# Tuning a nanobody against a putative pre-16S rRNA nuclease

Target, from a Paceibacterota bacterium (possibly one domain of the protein): MSIILAIDYGLARIGLAISYVGLAEPLKVIKNDLTASKLNIGDQALEEIKNIIEKEKVEKIVLGISEQEMAKKTLEFSEHLKSLFSLDVILVDEALSSYEVEQRLKELPKKNRRQAIDHYAAAIILENYLDLC

Starting nanobody (VHH): QVQLQESGGGLVQAGGSLRLSCAASGRTSGLVAMGWFRQAPGKEREFVAAVLWYVDITYNADSVKGRFTISRDNAKNTVSLQMNSLKPEDTAVYYCAAWRMLPLGTPSPQYWGQGTQVTVSS

Predicted structure:
């Protein structure tokens, strides 16, 4: 099984999820500080992603695509990732709204429901990709 | 699953125009692009045009650039191909295609229509 990193790309926060053996696992949420950025991804956020790719031996990236201007930024981000890491970057529909993600999370303890949800959104993106495979 | 149904094919004289339409039905949420391929007798199926579903970005093969225009109507789950200045070499079966993943070349479209014949006479 390929090791796959999924990214819920946002201008303020980036959600990450990973699959080692064909099951999506939420990984973390990282802050996207754009004040020093040229390409809508903060240097610190990019370095964190790089470290995860290297540490976990990531072989493929899956990125969620949404609508309108965010779709254009996500397409640009995908080309940047391809260039930096020489990995396949596959884009799939982001699939779920914030409401739909929250409905899935109701199966978790209530205190977990108040946390940032970006890494759970990334896990759903990854699940959708894995279902297509 | 997604079902794709083409319409609008037929016989037309060289220099004429034709408009193809493709309706998607079934589980259409999650489609990221739709487009057209064609296959002439004795030749391999070739890409014609595609449009991304959530952003109005289009792609055209060089052989049809300036003559064919692809458009989408997300409310009706349809994609259309306006074919102008038709030539005999445009004669082919035209297939609607849909993707759930990008980039369009990796992987191949996940869904195909049955095809509609376009015949351009001299």
């Amino acid at each position: 099984m390929s090791i796959i990193l999924a990214i819920d790309y946002g201008l303020a926060r980036i959600g990450l999820a990973i699959s080692y053996v064909g099951l999506a696992e939420p990984l973390k949420v990282i802050k996207n500080d754009l004040t020093a950025s040229k390409l809508n991804i903060g240097d610190q956020a990019l370095e964190e992603i790089k470290n995860i790719i290297e540490k976990e031996k990531v072989e493929k990236i899956v990125l969620g695509i949404s609508e309108q201007e965010m779709a254009k930024k996500t397409l640009e981000f995908s080309e940047h990732l391809k260039s930096l890491f020489s990995l396949d970057v596959i884009l799939v529909d982001e699939a779920l709204s914030s409401y739909e993600v929250e409905q899935r999370l109701k199966e978790l303890p209530k205190k977990n429901r108040r946390q940032a949800i970006d890494h759970y959104a990334a896990a759903i993106i990854l699940e959708n990709y894995l279902d297509l495979c | 699953q997604v079902q794709l149904q083409e319409s609008g094919g037929g016989l037309v004289q060289a220099g004429g125009s034709l408009r193809l339409s493709c309706a998607a039905s079934g589980r259409t949420s999650g489609l990221v692009a739709m487009g057209w391929f064609r296959q002439a007798p004795g030749k391999e199926r070739e890409f014609v045009a595609a449009v991304l579903w959530y952003v109005d970005i289009t792609y055209n093969a060089d052989s049809v650039k300036g003559r064919f225009t692809i458009s989408r109507d997300n409310a009706k789950n349809t994609v259309s191909l306006q074919m102008n200045s038709l030539k005999p070499e445009d004669t082919a079966v035209y297939y609607c295609a849909a993707w759930r993943m990008l980039p369009l070349g990796t992987p191949s479209p996940q869904y195909w229509g049955q095809g509609t014949q376009v015949t351009v006479s001299s």

The site on the target includes strand residues V89 to D93, a loop bearing E67 and Q68, a helix running through A71, L75 and K82, and helical Y129 and L132. Initially, the nanobody's CDR1 sits by D93, CDR2 by the loop and adjoining helix, and CDR3 by the strand and L132. Numbering is sequential along each chain, with no antibody scheme applied.

Every structure and outcome here is computed, and none is measured. Each mutant is compared with the parent, the best design so far.

## CDR1 and CDR2, beside L75 and D93

L52M changes a CDR2 leucine that only grazes the target's L75. With this mutation, the nanobody is predicted to bind less strongly. Methionine makes fuller contact with L75, so the contacts do not explain the loss.

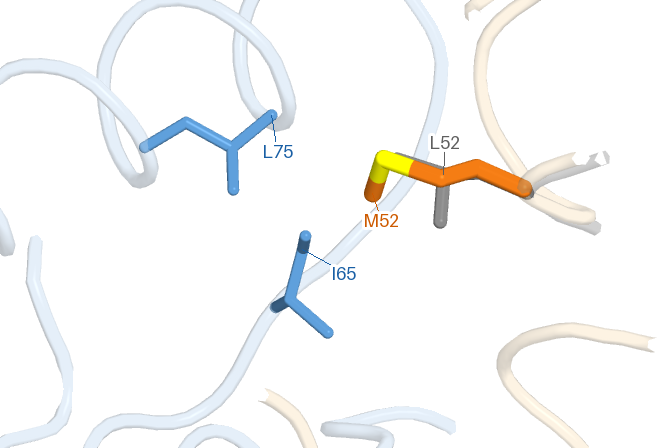
L52M near the target's I65 and L75, with the old side chain gray, the new one orange and target residues blue. In every panel, a dashed line is a polar contact in that particular model; the discussion ignores those that don't recur across predictions.

G30R replaces a CDR1 glycine lying lightly against the target's D93. Modelled binding shows a large loss relative to the parent, and no reliable complex emerges. Arginine might seem a natural partner for aspartate, but the loop may need glycine's small size or backbone freedom.

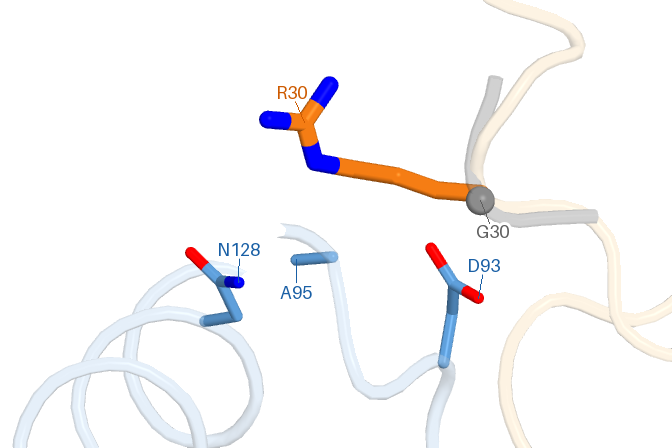
G30R laid onto the parent's pose, with the target's D93, A95 and N128.

V55I enlarges a CDR2 valine resting on the target's A71 and K72. Predicted affinity is about unchanged. Isoleucine meets the same residues, suggesting that either branched side chain covers this patch adequately. Valine stays.

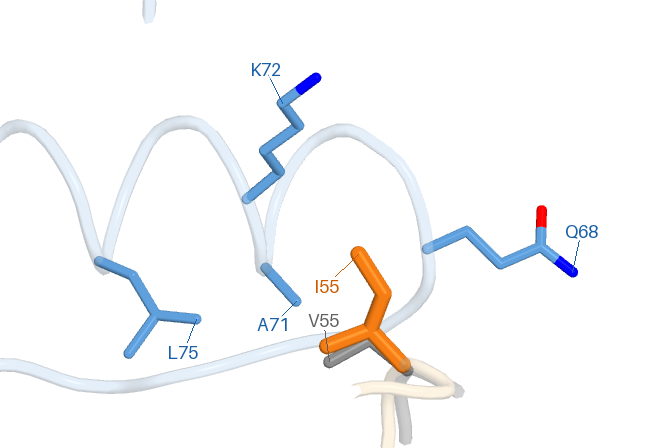
V55I with the target's Q68, A71, K72 and L75.

## CDR3 along the strand

T106L alters a CDR3 threonine in marginal contact with the target's I90. This mutant is expected to bind much less strongly, and it cannot be placed with confidence. Losing a polar side chain here may disturb the loop, though no contact establishes that.

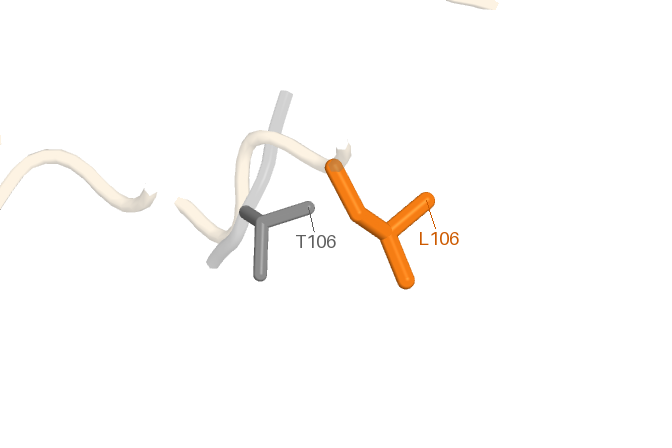
T106L, with no target residue close enough to be drawn.

R100K, P103L and T106R come together in CDR3. In the parent, R100 lies against the target's L132, P103 brushes K82, V89 and I90, and T106 brushes I90. The computed result is a gain in binding, and this mutant becomes the parent.

K100 keeps the L132 contact, L103 settles against the target's D88 and I90, and R106 finds no consistent partner. The nanobody's V32 gains the target's V92 and its L104 gains S78 and K82, while its M101 loses I90. CDR3 may be better seated, but this comparison cannot credit any one mutation.

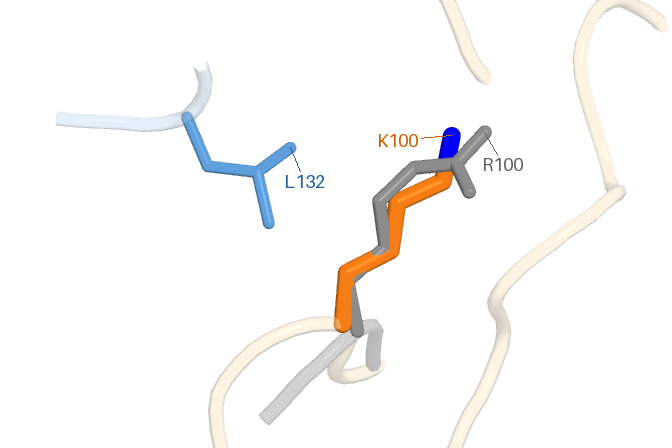
R100K beside the target's L132.

L104N changes a leucine that nestles among the target's S78, K82, V89 and L91 and forms a backbone hydrogen bond with V89. Predicted affinity falls sharply, and the model finds no dependable binding mode. Asparagine is shorter and polar, so it probably cannot replace leucine's hydrophobic packing between helix and strand.

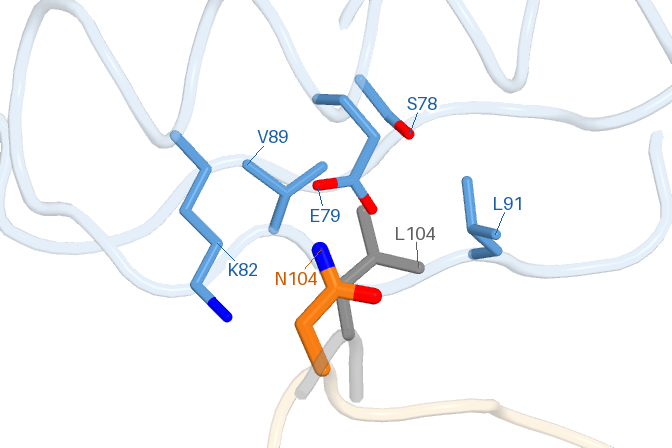
L104N with the target's S78, E79, K82, V89 and L91.

## Across the three binding loops

S29R replaces a CDR1 serine with no lasting target contact. The mutant is predicted to bind about as strongly as the parent. Arginine also finds no regular partner, which probably explains the tolerance, although the nanobody's Y54 picks up contact with the target's D93. Serine stays.

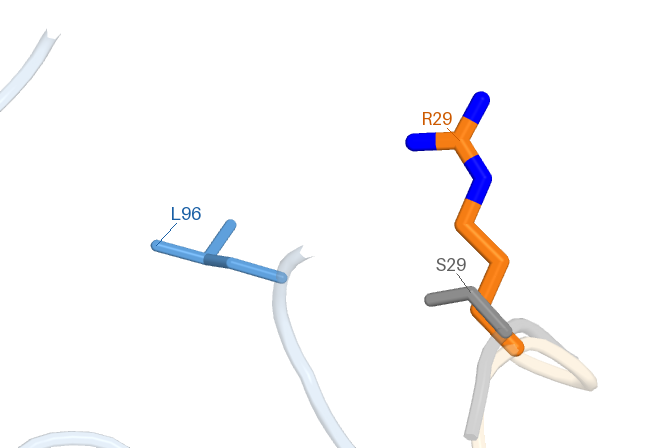
S29R near the target's L96.

Y54T, L102R and L104Q change CDR2 and CDR3 at once. Y54 leans on the target's E67 and shares a backbone hydrogen bond with Q68. L102 has both packing and a backbone bond with the target's L91, and L104 sits between helix and strand. Computed binding drops far below the parent's, with no trustworthy pose. Making both leucines polar is a plausible cause, consistent with L104N, but the three effects cannot be separated.

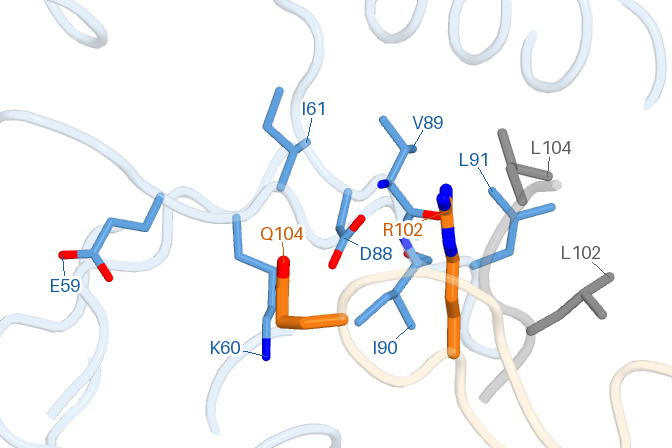
L104Q and L102R laid onto the parent's pose, with target residues including D88, V89, I90 and L91.

G105R replaces a CDR3 glycine that just reaches the target's K82. Expected affinity is greatly diminished, and the complex is no longer modelled convincingly. Arginine may crowd the loop, restrict its backbone or repel K82.

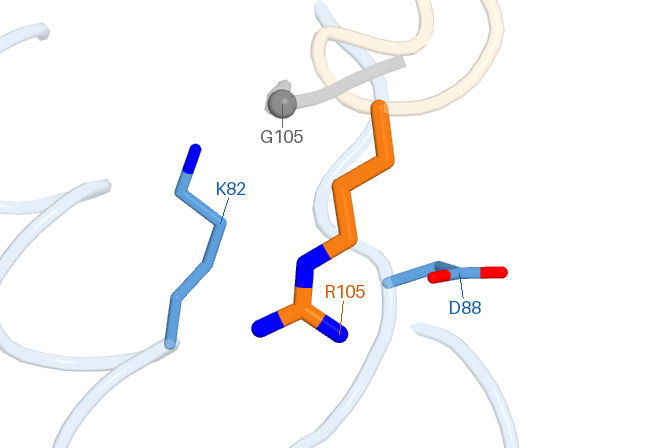
G105R with the target's K82 and D88.

Y54N alone replaces the CDR2 tyrosine that touches the target's E67 and bonds to Q68 through its backbone. The nanobody is now predicted to bind more strongly, and N54 is carried forward. It preserves both interactions and adds a hydrogen bond to the target's D93. A compact amide may suit these acidic surroundings better than an aromatic ring.

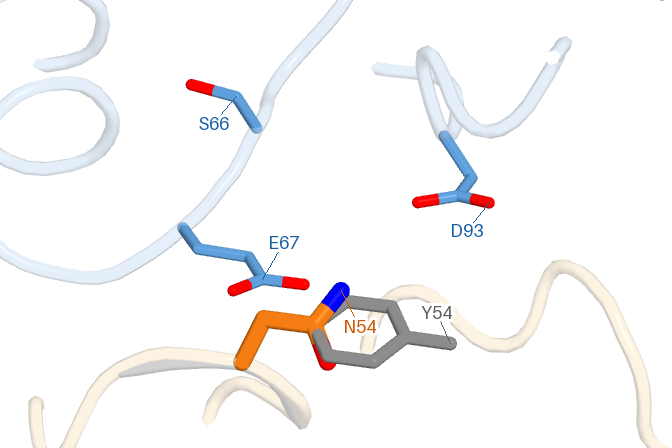
Y54N with the target's S66, E67 and D93.

## CDR3 and its neighbors, from D88 to L132

L103K changes the leucine lying across the target's D88 and I90. Modelled binding is roughly level with the parent's. Lysine keeps both contacts and forms a salt bridge with D88, while the nanobody's L104 gains the target's E79. Its hydrocarbon stem probably substitutes for leucine, and the cost of taking charges out of water may offset the bridge. Leucine stays.

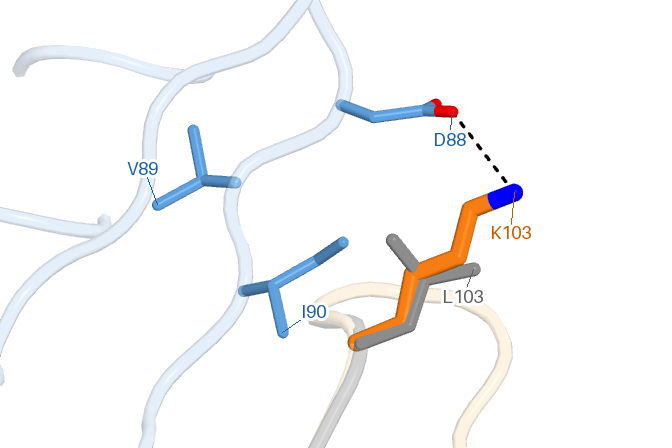
L103K with the target's D88, V89 and I90.

L103P restores the starting proline in place of that same leucine on D88 and I90. Predicted affinity is diminished. Proline only skims the target's V89 and I90, so reach, which leucine and lysine share, seems to matter. This reversal suggests that P103L contributed to the triple mutant's gain.

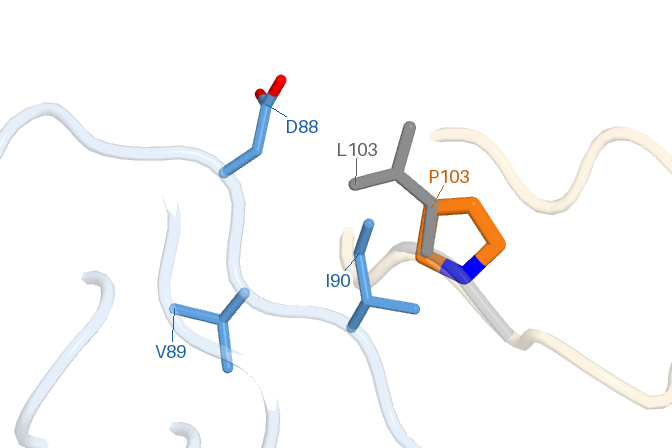
L103P with the target's D88, V89 and I90.

L102W enlarges the residue that rests on the target's L91 and pairs with its backbone. This mutant is expected to bind more strongly and becomes the parent. Tryptophan retains both interactions. Elsewhere, the nanobody's L104 gains the target's E79, and its L52 loses L75. The broad ring may cover L91 more fully, though it acquires no new partner to account for the gain.

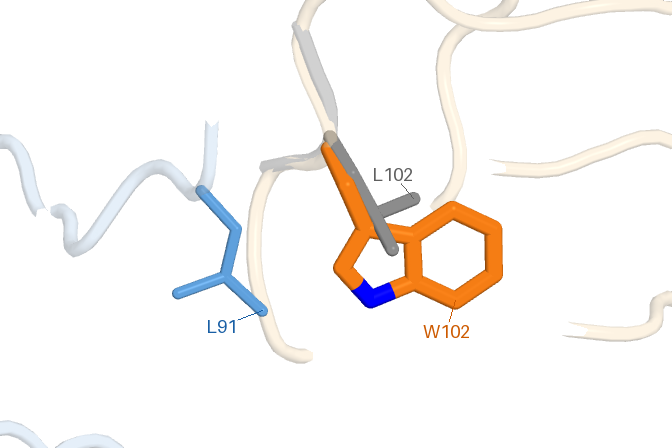
L102W beside the target's L91.

G30Q, Y59F and L103G span all three loops. G30 grazes the target's D93, Y59 grazes L75, and L103 covers D88 and I90. The computed result is a severe loss of binding, without a credible pose. Earlier mutants make both the enlargement of G30 and the shortening of L103 suspect, but neither is isolated, and the effect of Y59F is unknown.

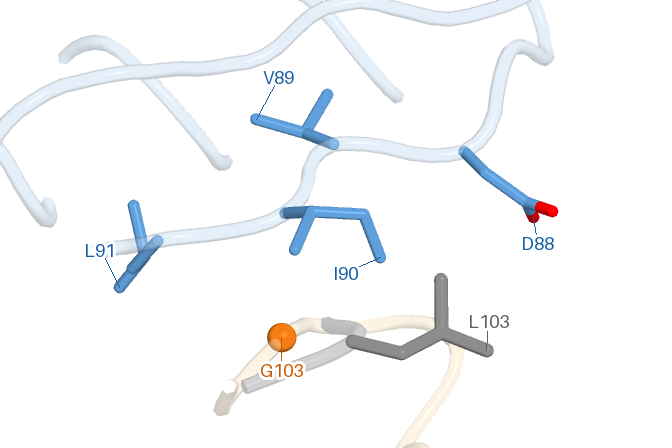
L103G with the target's D88, V89, I90 and L91.

K100F replaces the lysine lying against the target's L132. Predicted affinity is far below the parent's. Phenylalanine still touches L132, but contacts shift along CDR3. The nanobody's M101 regains the target's I90, L103 loses it, and L104 trades its packing with E79 and K82 for a backbone hydrogen bond to K82. A rigid ring may unseat the loop where flexible, charged lysine or arginine fits.

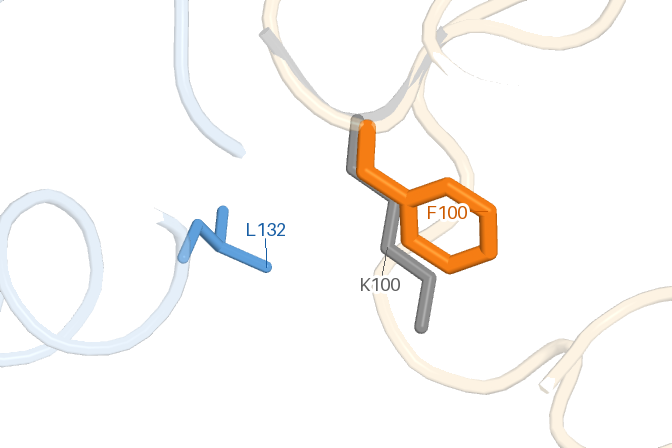
K100F beside the target's L132.

V32F, K100G and L104M alter three contacting residues. V32 meets the target's V92 and D93, K100 meets L132, and L104 lies among S78, E79, K82, V89 and L91, with its backbone bonded to V89. The mutant is predicted to bind far less strongly, and its placement is unreliable. Crowding at 32, lost packing at 100 or a poorer fit at 104 could each contribute.

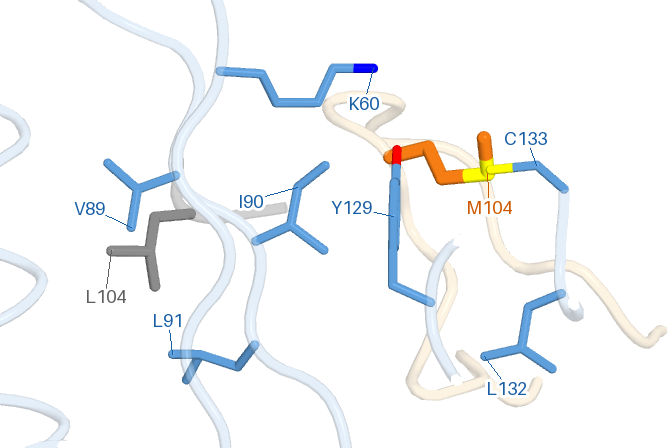
L104M laid onto the parent's pose, with target residues including V89, I90, L91, Y129 and L132.

## The whole interface

The best design carries Y54N, R100K, L102W, P103L and T106R: QVQLQESGGGLVQAGGSLRLSCAASGRTSGLVAMGWFRQAPGKEREFVAAVLWNVDITYNADSVKGRFTISRDNAKNTVSLQMNSLKPEDTAVYYCAAWKMWLLGRPSPQYWGQGTQVTVSS

It is predicted to bind far better than the starting nanobody, with a confidently modelled interface. In this model, R106 forms a salt bridge with the target's D88. The hydrogen bond from N54 to the target's D93 is absent, so that explanation for Y54N remains tentative.

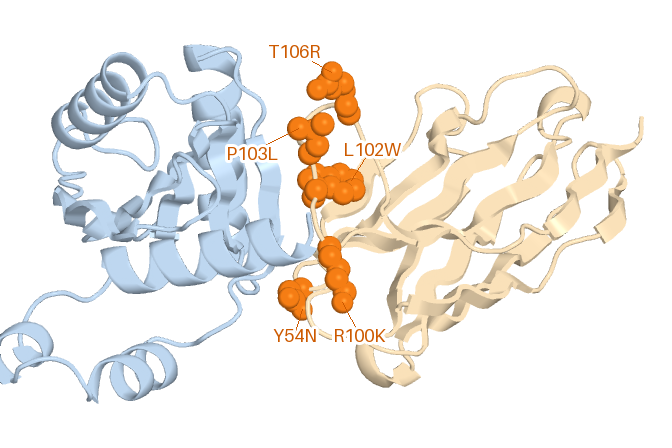
The final complex, with the target pale blue, the nanobody pale orange and side chains that differ from the start as orange spheres.

The predictions favor a CDR3 that pairs with the target's strand, through backbone bonds from nanobody positions 102 and 104 to L91 and V89. They favor tryptophan at 102, leucine at 104 between helix and strand, and leucine or lysine at 103 to reach D88 and I90. A long, basic side chain suits 100 beside L132, while M101, never varied, covers the target's Y129 and L132.

Outside CDR3, they favor asparagine at 54 beside the target's E67 and Q68, and valine or isoleucine at 55 on A71 and K72. The nanobody's V32 supplies contact with V92 and D93.

The models argue against replacing the nanobody's G30 or G105 with arginine, and against a polar residue at 104, phenylalanine at 100, proline at 103, leucine at 106 or methionine at 52. An added contact or salt bridge does not by itself ensure stronger predicted binding.